The binder covers a surface built from a strand of the target, its flanking loops and an arginine on a nearby helix. The target is a transposase IS204/IS1001/IS1096/IS1165 helix-turn-helix domain-containing protein from Candidatus Brocadiaceae.

Target sequence: MSKTFYDSETKRARDLSSGSFRISVEFEYRRVFCKKCNAVKVETLSWLASNIRYTKRYERYIGRLCRELTIKRVVELERLSWYQVRQIEINYMHELVGRLGKITRHLR

Starting binder, 88 residues: DREVRRRFIEAVIRFLEKRGSPADAEDLVEILADLLTLPAKEGQIVRIVIEPDGDPFPFPFVNDPAAYEKFKKEFENALKRFEEELDR

A model of the two together, with the target as the first chain:
Amino acid sequence: MSKTFYDSETKRARDLSSGSFRISVEFEYRRVFCKKCNAVKVETLSWLASNIRYTKRYERYIGRLCRELTIKRVVELERLSWYQVRQIEINYMHELVGRLGKITRHLR
Amino acid sequence: DREVRRRFIEAVIRFLEKRGSPADAEDLVEILADLLTLPAKEGQIVRIVIEPDGDPFPFPFVNDPAAYEKFKKEFENALKRFEEELDR
Repeated sequence: MSKTFYDSETKRARDLSSGSFRISVEFEYRRVFCKKCNAVKVETLSWLASNIRYTKRYERYIGRLCRELTIKRVVELERLSWYQVRQIEINYMHELVGRLGKITRHLR
Repeated sequence: DREVRRRFIEAVIRFLEKRGSPADAEDLVEILADLLTLPAKEGQIVRIVIEPDGDPFPFPFVNDPAAYEKFKKEFENALKRFEEELDR
């Protein structure tokens, strides 16, 4: 084992809502000391978006809404700030373009 | 495993009893059950928070597809019994 636990902080990531209920996942955002790298590294969780305030599936949901609604409308519906929705939209579009490129290659 | 799953189901049912509305219970079950498959690292603590004002409650990890389907069925059955008790 070349890694040891360095520290942690409790964080919450917003996930999909159920009707009026907002659901968050509370987790430890952990840093570890990597003896191989001689550096402190953030431990990654595959289900978190790059912005750890959201799960990946919540970002995808918001991104899908942005394809059909204005950012203002998504802000009202999801109780997010305009900036938050904008950033999610950008991340979603980058992922969508990447996926479409992969699909197009397979179809050709 | 079994004990953590039972406590999770009880916490969700207690939350629904406190709020008095099972109207969106099926959506809640689906959303929470899908979270059970989140890949967790050894020693990672994950809890569920249902807003507003819900107390965090423990989250059982279920990485095995067969165990997930069994737990989901158990969860759905427990919720169905809860809904039947409310109709009395």

All structures and outcomes here are computed, not measured. Each round mutates the reference, the best binder so far. Residues belong to the binder unless assigned to the target.

Round 1. Does the L35E variant hold the target more tightly?

Prediction: Seemingly not; its grip loosens. Leu35, in the second helix, rests against target Val25 and Arg57. With glutamate, the binder cannot be placed reliably, perhaps because burying a charge beside valine is costly.

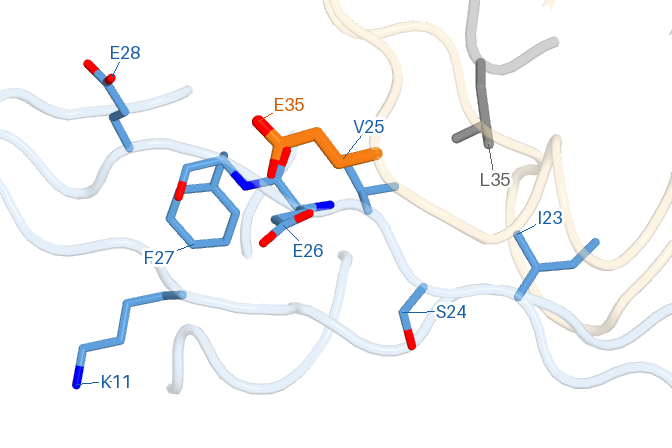
L35E, laid onto the reference pose, with the old side chain gray, the new one orange, and target residues including Ile23, Val25 and Phe27 blue. Only one of the repeated predictions is pictured each time, with dashes for its possible hydrogen bonds; the discussion ignores those that don't recur across predictions.

Round 2. If we introduce D24G and E51I, should we expect improvement?

Prediction: No, expect a decline. Asp24, in the second helix, makes a backbone hydrogen bond with target Ser18. Glu51, on the first strand, pairs backbones and forms a salt bridge with target Arg22. No dependable pose emerges; a more flexible helix or the missing charge could be responsible.

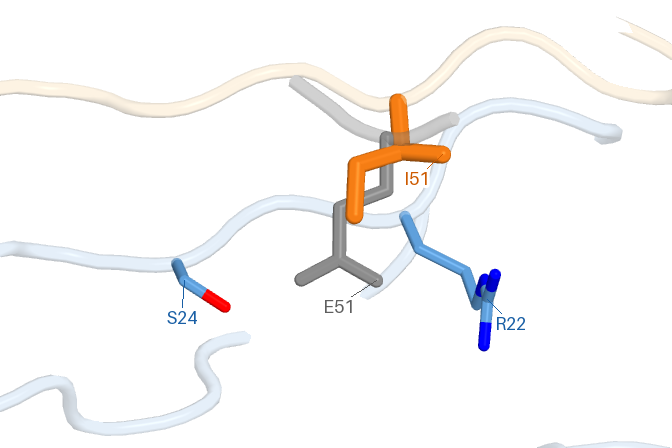
E51I beside target Arg22 and Ser24.

Round 3. Is the effect of P39Q on affinity enhancing, neutral or detrimental?

Prediction: Neutral. Loop residue Pro39 touches target Trp47 and makes a backbone hydrogen bond with it, whereas glutamine finds no lasting partner. Other contacts shift, and new backbone pairing between Gln44 and target Glu28 may compensate. The reference stays.

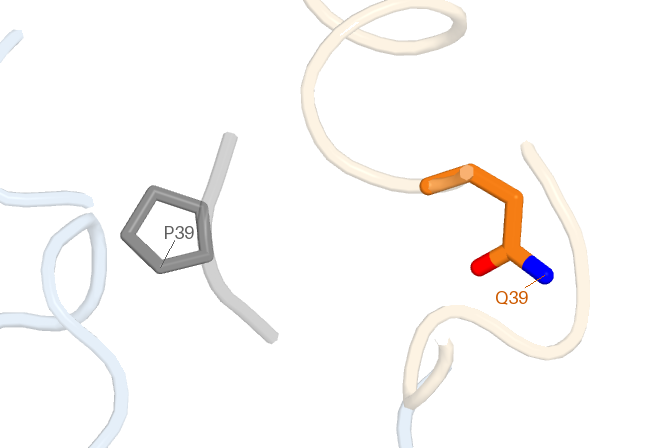
P39Q, with the old binder laid onto the new pose and no target residue close enough to draw.

Round 4. How do F15Y and I50Y together rate for binding?

Prediction: Very harmful, most likely. Phe15 in the first helix and Ile50 in the first strand both touch target Phe21. The variant has no convincing placement. Added bulk or polarity may disturb this nonpolar cluster, but neither mutation can be blamed alone.

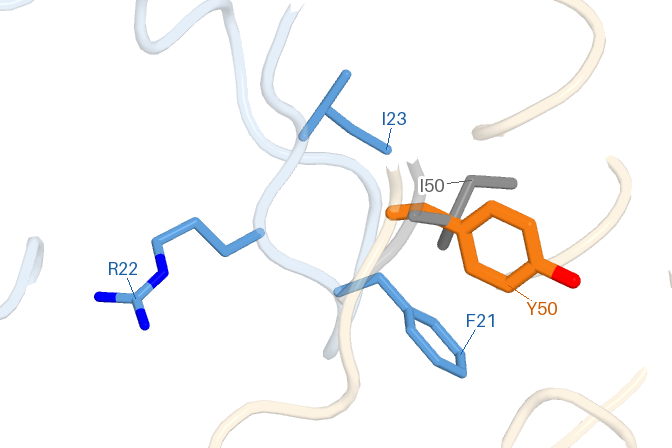
I50Y beside target Phe21, Arg22 and Ile23.

Round 5. Is there any binding benefit from E42D?

Prediction: Yes, a predicted benefit. This loop position keeps its charge and its backbone hydrogen bond to target Arg30. Nearby, Gln44 gains backbone pairing with target Glu28, and Ile45 settles against target Val25 and Trp47, although Leu28 and Lys41 lose hydrogen bonds. The shorter side chain may help seat the loop. E42D joins the reference.

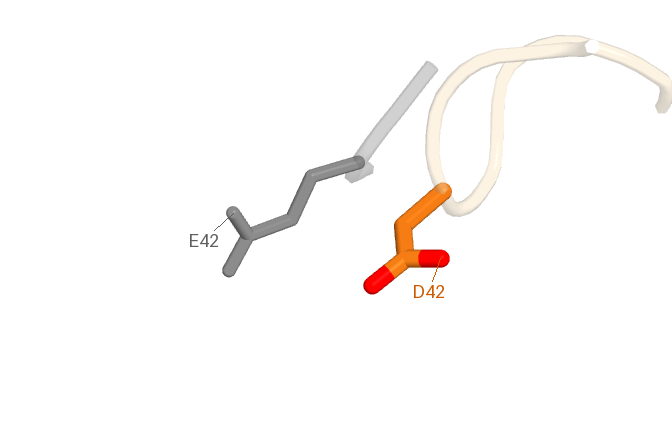
E42D, with no target residue near enough to show.

Round 6. Does the I45P variant lose affinity?

Prediction: Yes, modelled affinity is lost. Proline gives up this loop position's contacts with target Val25 and Trp47. Gln44 and Val46 also lose backbone pairing with target Glu28 and Glu26, suggesting that isoleucine helps align its neighbours.

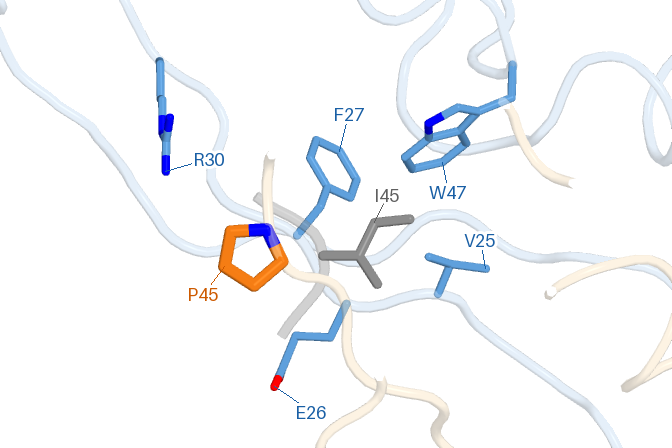
I45P near target Val25, Phe27 and Trp47.

Round 7. Does the variant with L16M and V49I hold on more tightly?

Prediction: Seemingly not; its grip stays similar. Position 16, in the first helix, has no persistent target contact either way. On the first strand, Ile49 retains valine's contact with target Arg12 and backbone pairing with target Ser24, but loses packing against target Ser24 and Glu26. Gains elsewhere may offset this. Neither mutation is kept.

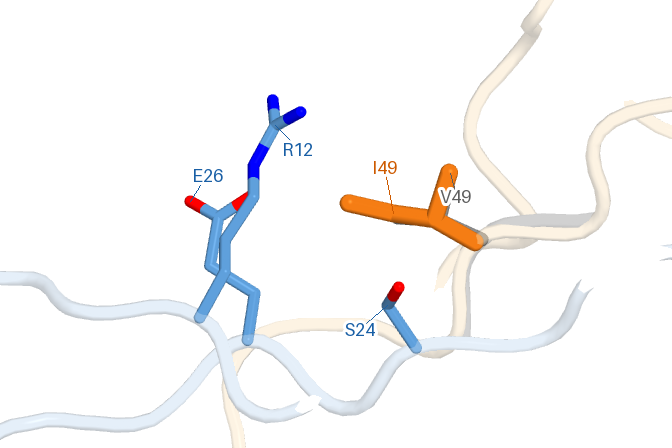
V49I beside target Arg12, Ser24 and Glu26.

Round 8. Should we expect I31M to improve the binder?

Prediction: No, expect a steep decline. From the second helix, Ile31 nestles among target Leu16, Ser18 and Ile23 and makes a backbone hydrogen bond with target Arg57. Methionine leaves the pose uncertain. It too is nonpolar, but longer and unbranched, so shape probably matters.

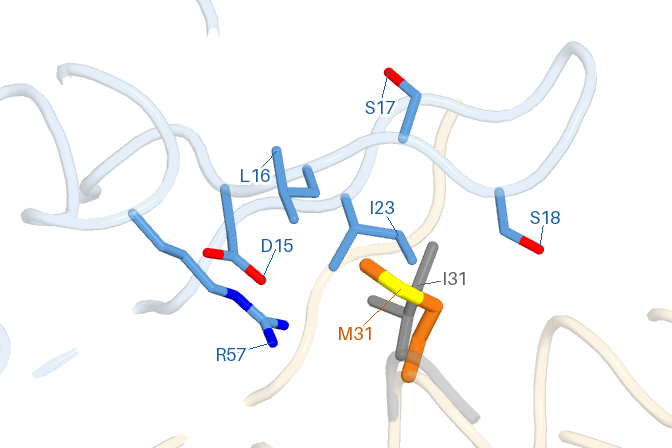
I31M among target Leu16, Ser18, Ile23 and Arg57.

Round 9. Is I45M enhancing, neutral or detrimental to affinity?

Prediction: Detrimental. Methionine pairs its backbone with target Glu28 but abandons isoleucine's contacts with target Val25 and Trp47. As with proline, Gln44 and Val46 lose their pairing, so proline's rigidity is unlikely to be the whole explanation. The loop seems to favor a branched, nonpolar side chain here.

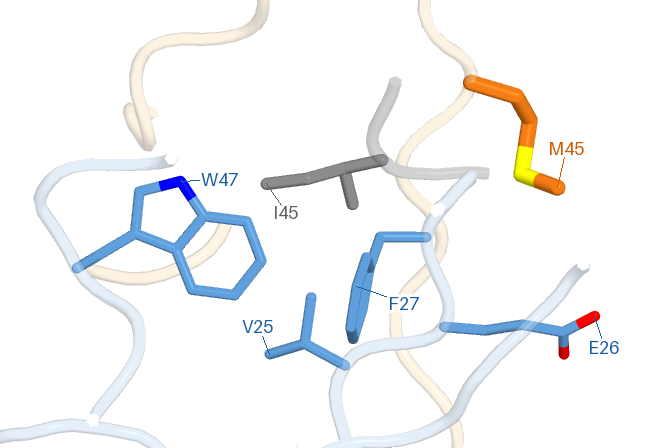
I45M near target Val25, Glu26, Phe27 and Trp47.

Round 10. How does I31A rate for binding?

Prediction: Severely harmful, most likely. No trustworthy pose remains. Alanine suits helices but probably cannot fill the space isoleucine occupies among target Leu16, Ser18 and Ile23. Both a smaller and a longer replacement fare badly, which suggests a close fit.

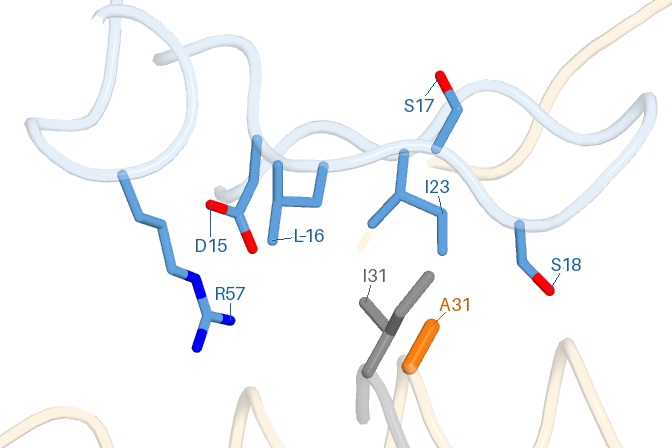
I31A among target Leu16, Ser18, Ile23 and Arg57.

Round 11. Does P52F bring any binding benefit?

Prediction: Yes, a benefit is expected. Pro52, on the first strand, touches target Phe21; phenylalanine keeps that contact and reaches target Ser20. Among other shifts, Leu28 now meets target Phe21 too. The larger ring plausibly covers this loop more fully. P52F is carried forward.

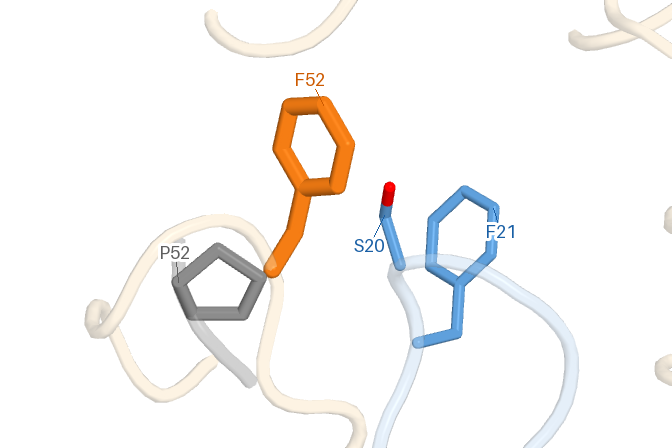
P52F beside target Ser20 and Phe21.

Round 12. Does the E51A variant lose affinity?

Prediction: Yes, computed affinity falls. The strand still pairs with the backbone of target Arg22, but glutamate's packing against that residue disappears. Its reach, and possibly its negative charge, appear useful in this reference.

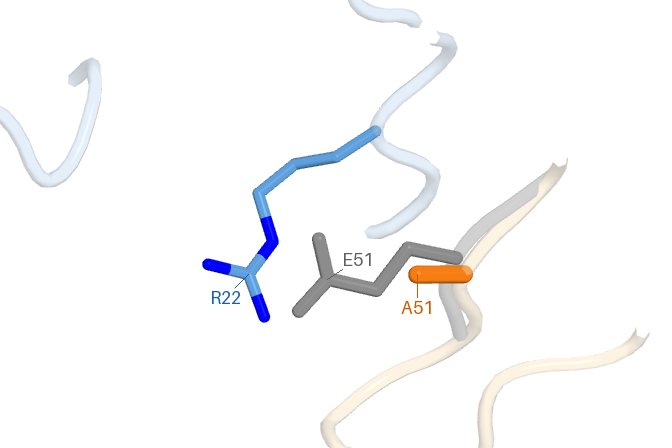
E51A beside target Arg22.

Round 13. Do D34P and E51Q tighten the binder's hold?

Prediction: Seemingly not; its grip loosens greatly. In the reference, Asp34 forms a salt bridge with target Arg57, and Glu51 lies against target Arg22. The variant's placement is unresolved. Proline removes a charge and may kink the second helix, though its effect cannot be separated from glutamine's.

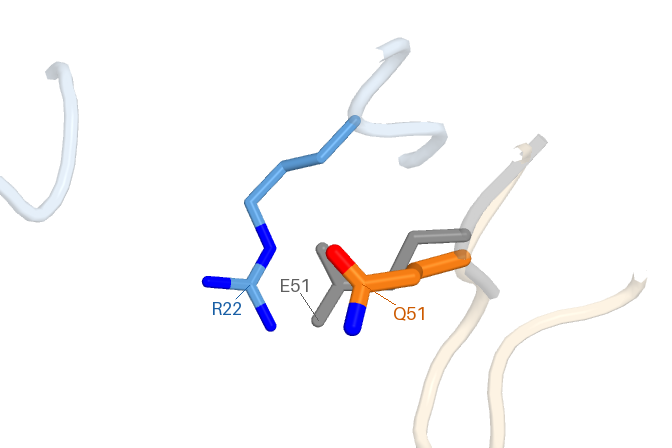
E51Q beside target Arg22.

Round 14. If we introduce F15S and D27R, should the binder improve?

Prediction: Yes, improvement is expected. In the second helix, Asp27 only grazes target Ser18, whereas arginine lies against it and hydrogen-bonds to the backbone of target Ser17. Ser15 touches target Phe21, which Phe15 no longer does consistently, and Arg19 gains a hydrogen bond to target Ser20. Either mutation could account for the gain, and both enter the reference.

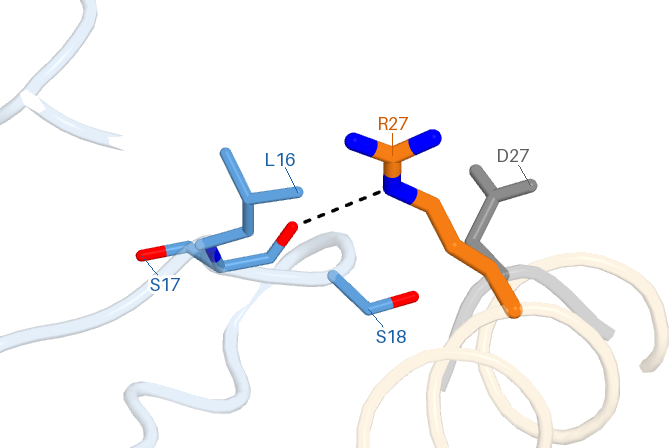
D27R beside target Leu16, Ser17 and Ser18.

Round 15. Is R27H enhancing, neutral or detrimental to affinity?

Prediction: Neutral. Histidine stays against target Ser18 and hydrogen-bonds to it instead of to target Ser17. Reaching this loop with a polar group may matter more than the exact partner. Arg27 stays.

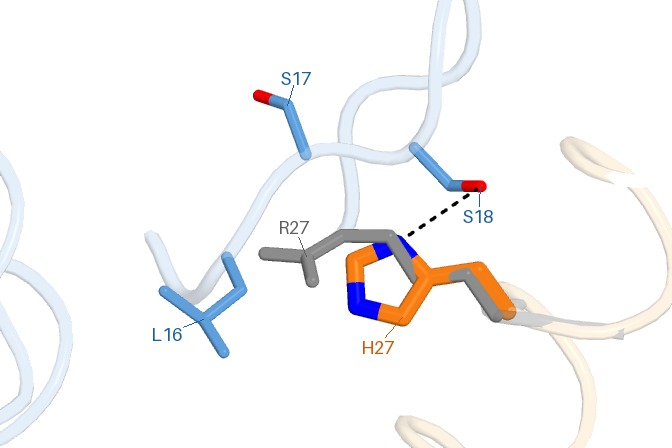
R27H beside target Leu16, Ser17 and Ser18.

Round 16. How does E51A rate for binding in the current reference?

Prediction: Neutral, most likely. Glu51 now forms a salt bridge with target Arg12. Alanine loses it, but keeps backbone pairing with target Arg22 and gains packing there. The contrast with round 12 suggests that a mutation's cost depends on the surrounding design. Glu51 is retained.

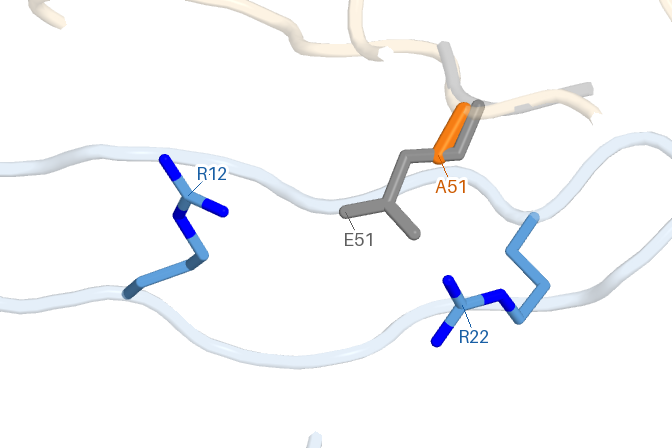
E51A near target Arg12 and Arg22.

Round 17. Is there any binding benefit from K41E?

Prediction: No benefit and no harm are expected. Loop residue Lys41 forms a salt bridge with target Glu43. Glutamate bridges to target Arg30 instead, while sitting near the like charge of target Glu43. Having a partner for either charge may explain the tolerance. The reference is unchanged.

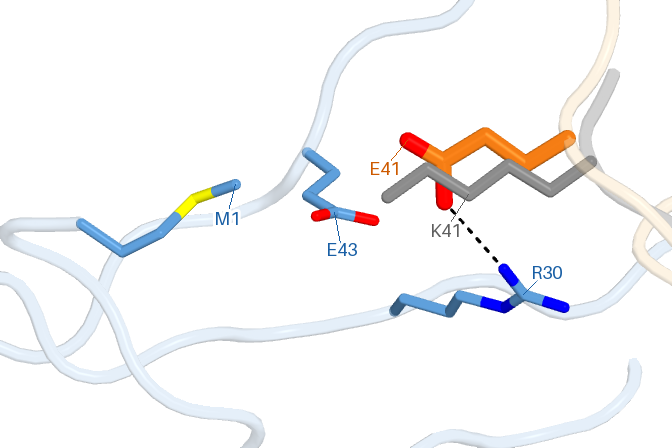
K41E near target Met1, Arg30 and Glu43.

The best design comes from round 14, carries F15S, D27R, E42D and P52F, and is predicted to bind far better than the starting binder.

Final sequence: DREVRRRFIEAVIRSLEKRGSPADAERLVEILADLLTLPAKDGQIVRIVIEFDGDPFPFPFVNDPAAYEKFKKEFENALKRFEEELDR

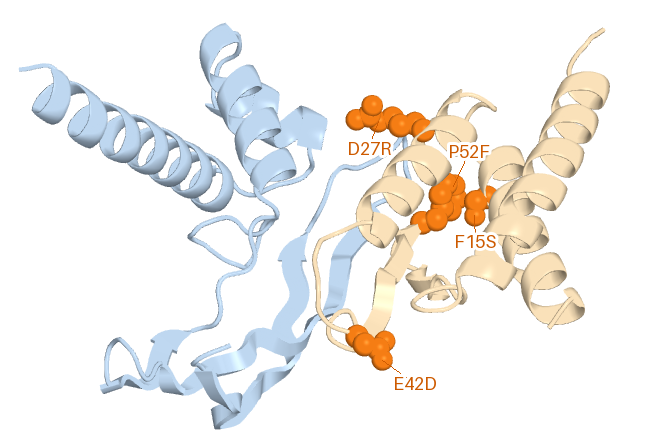
The final complex, with the target pale blue, the binder pale orange and the mutated side chains as orange spheres.

The predictions favor a binder that pairs its backbone along target Arg22 to Glu28 and covers the adjacent nonpolar side chains. Isoleucine is preferred at binder positions 31 and 45, and leucine over glutamate at 35. Target Phe21 suits a largely nonpolar surround that includes the binder's Leu28, Ile50 and aromatic Phe52.

Among polar positions, the predictions favor aspartate at 42, accept arginine or histidine at 27, and allow either charge at 41. Glutamate is the safer choice at 51, though its value depends on context. They argue against reshaping Ile31 or Ile45 and against a negative charge at 35. Tyrosines at 15 and 50, glycine at 24 and proline at 34 also warrant caution, although that evidence comes only from paired mutations.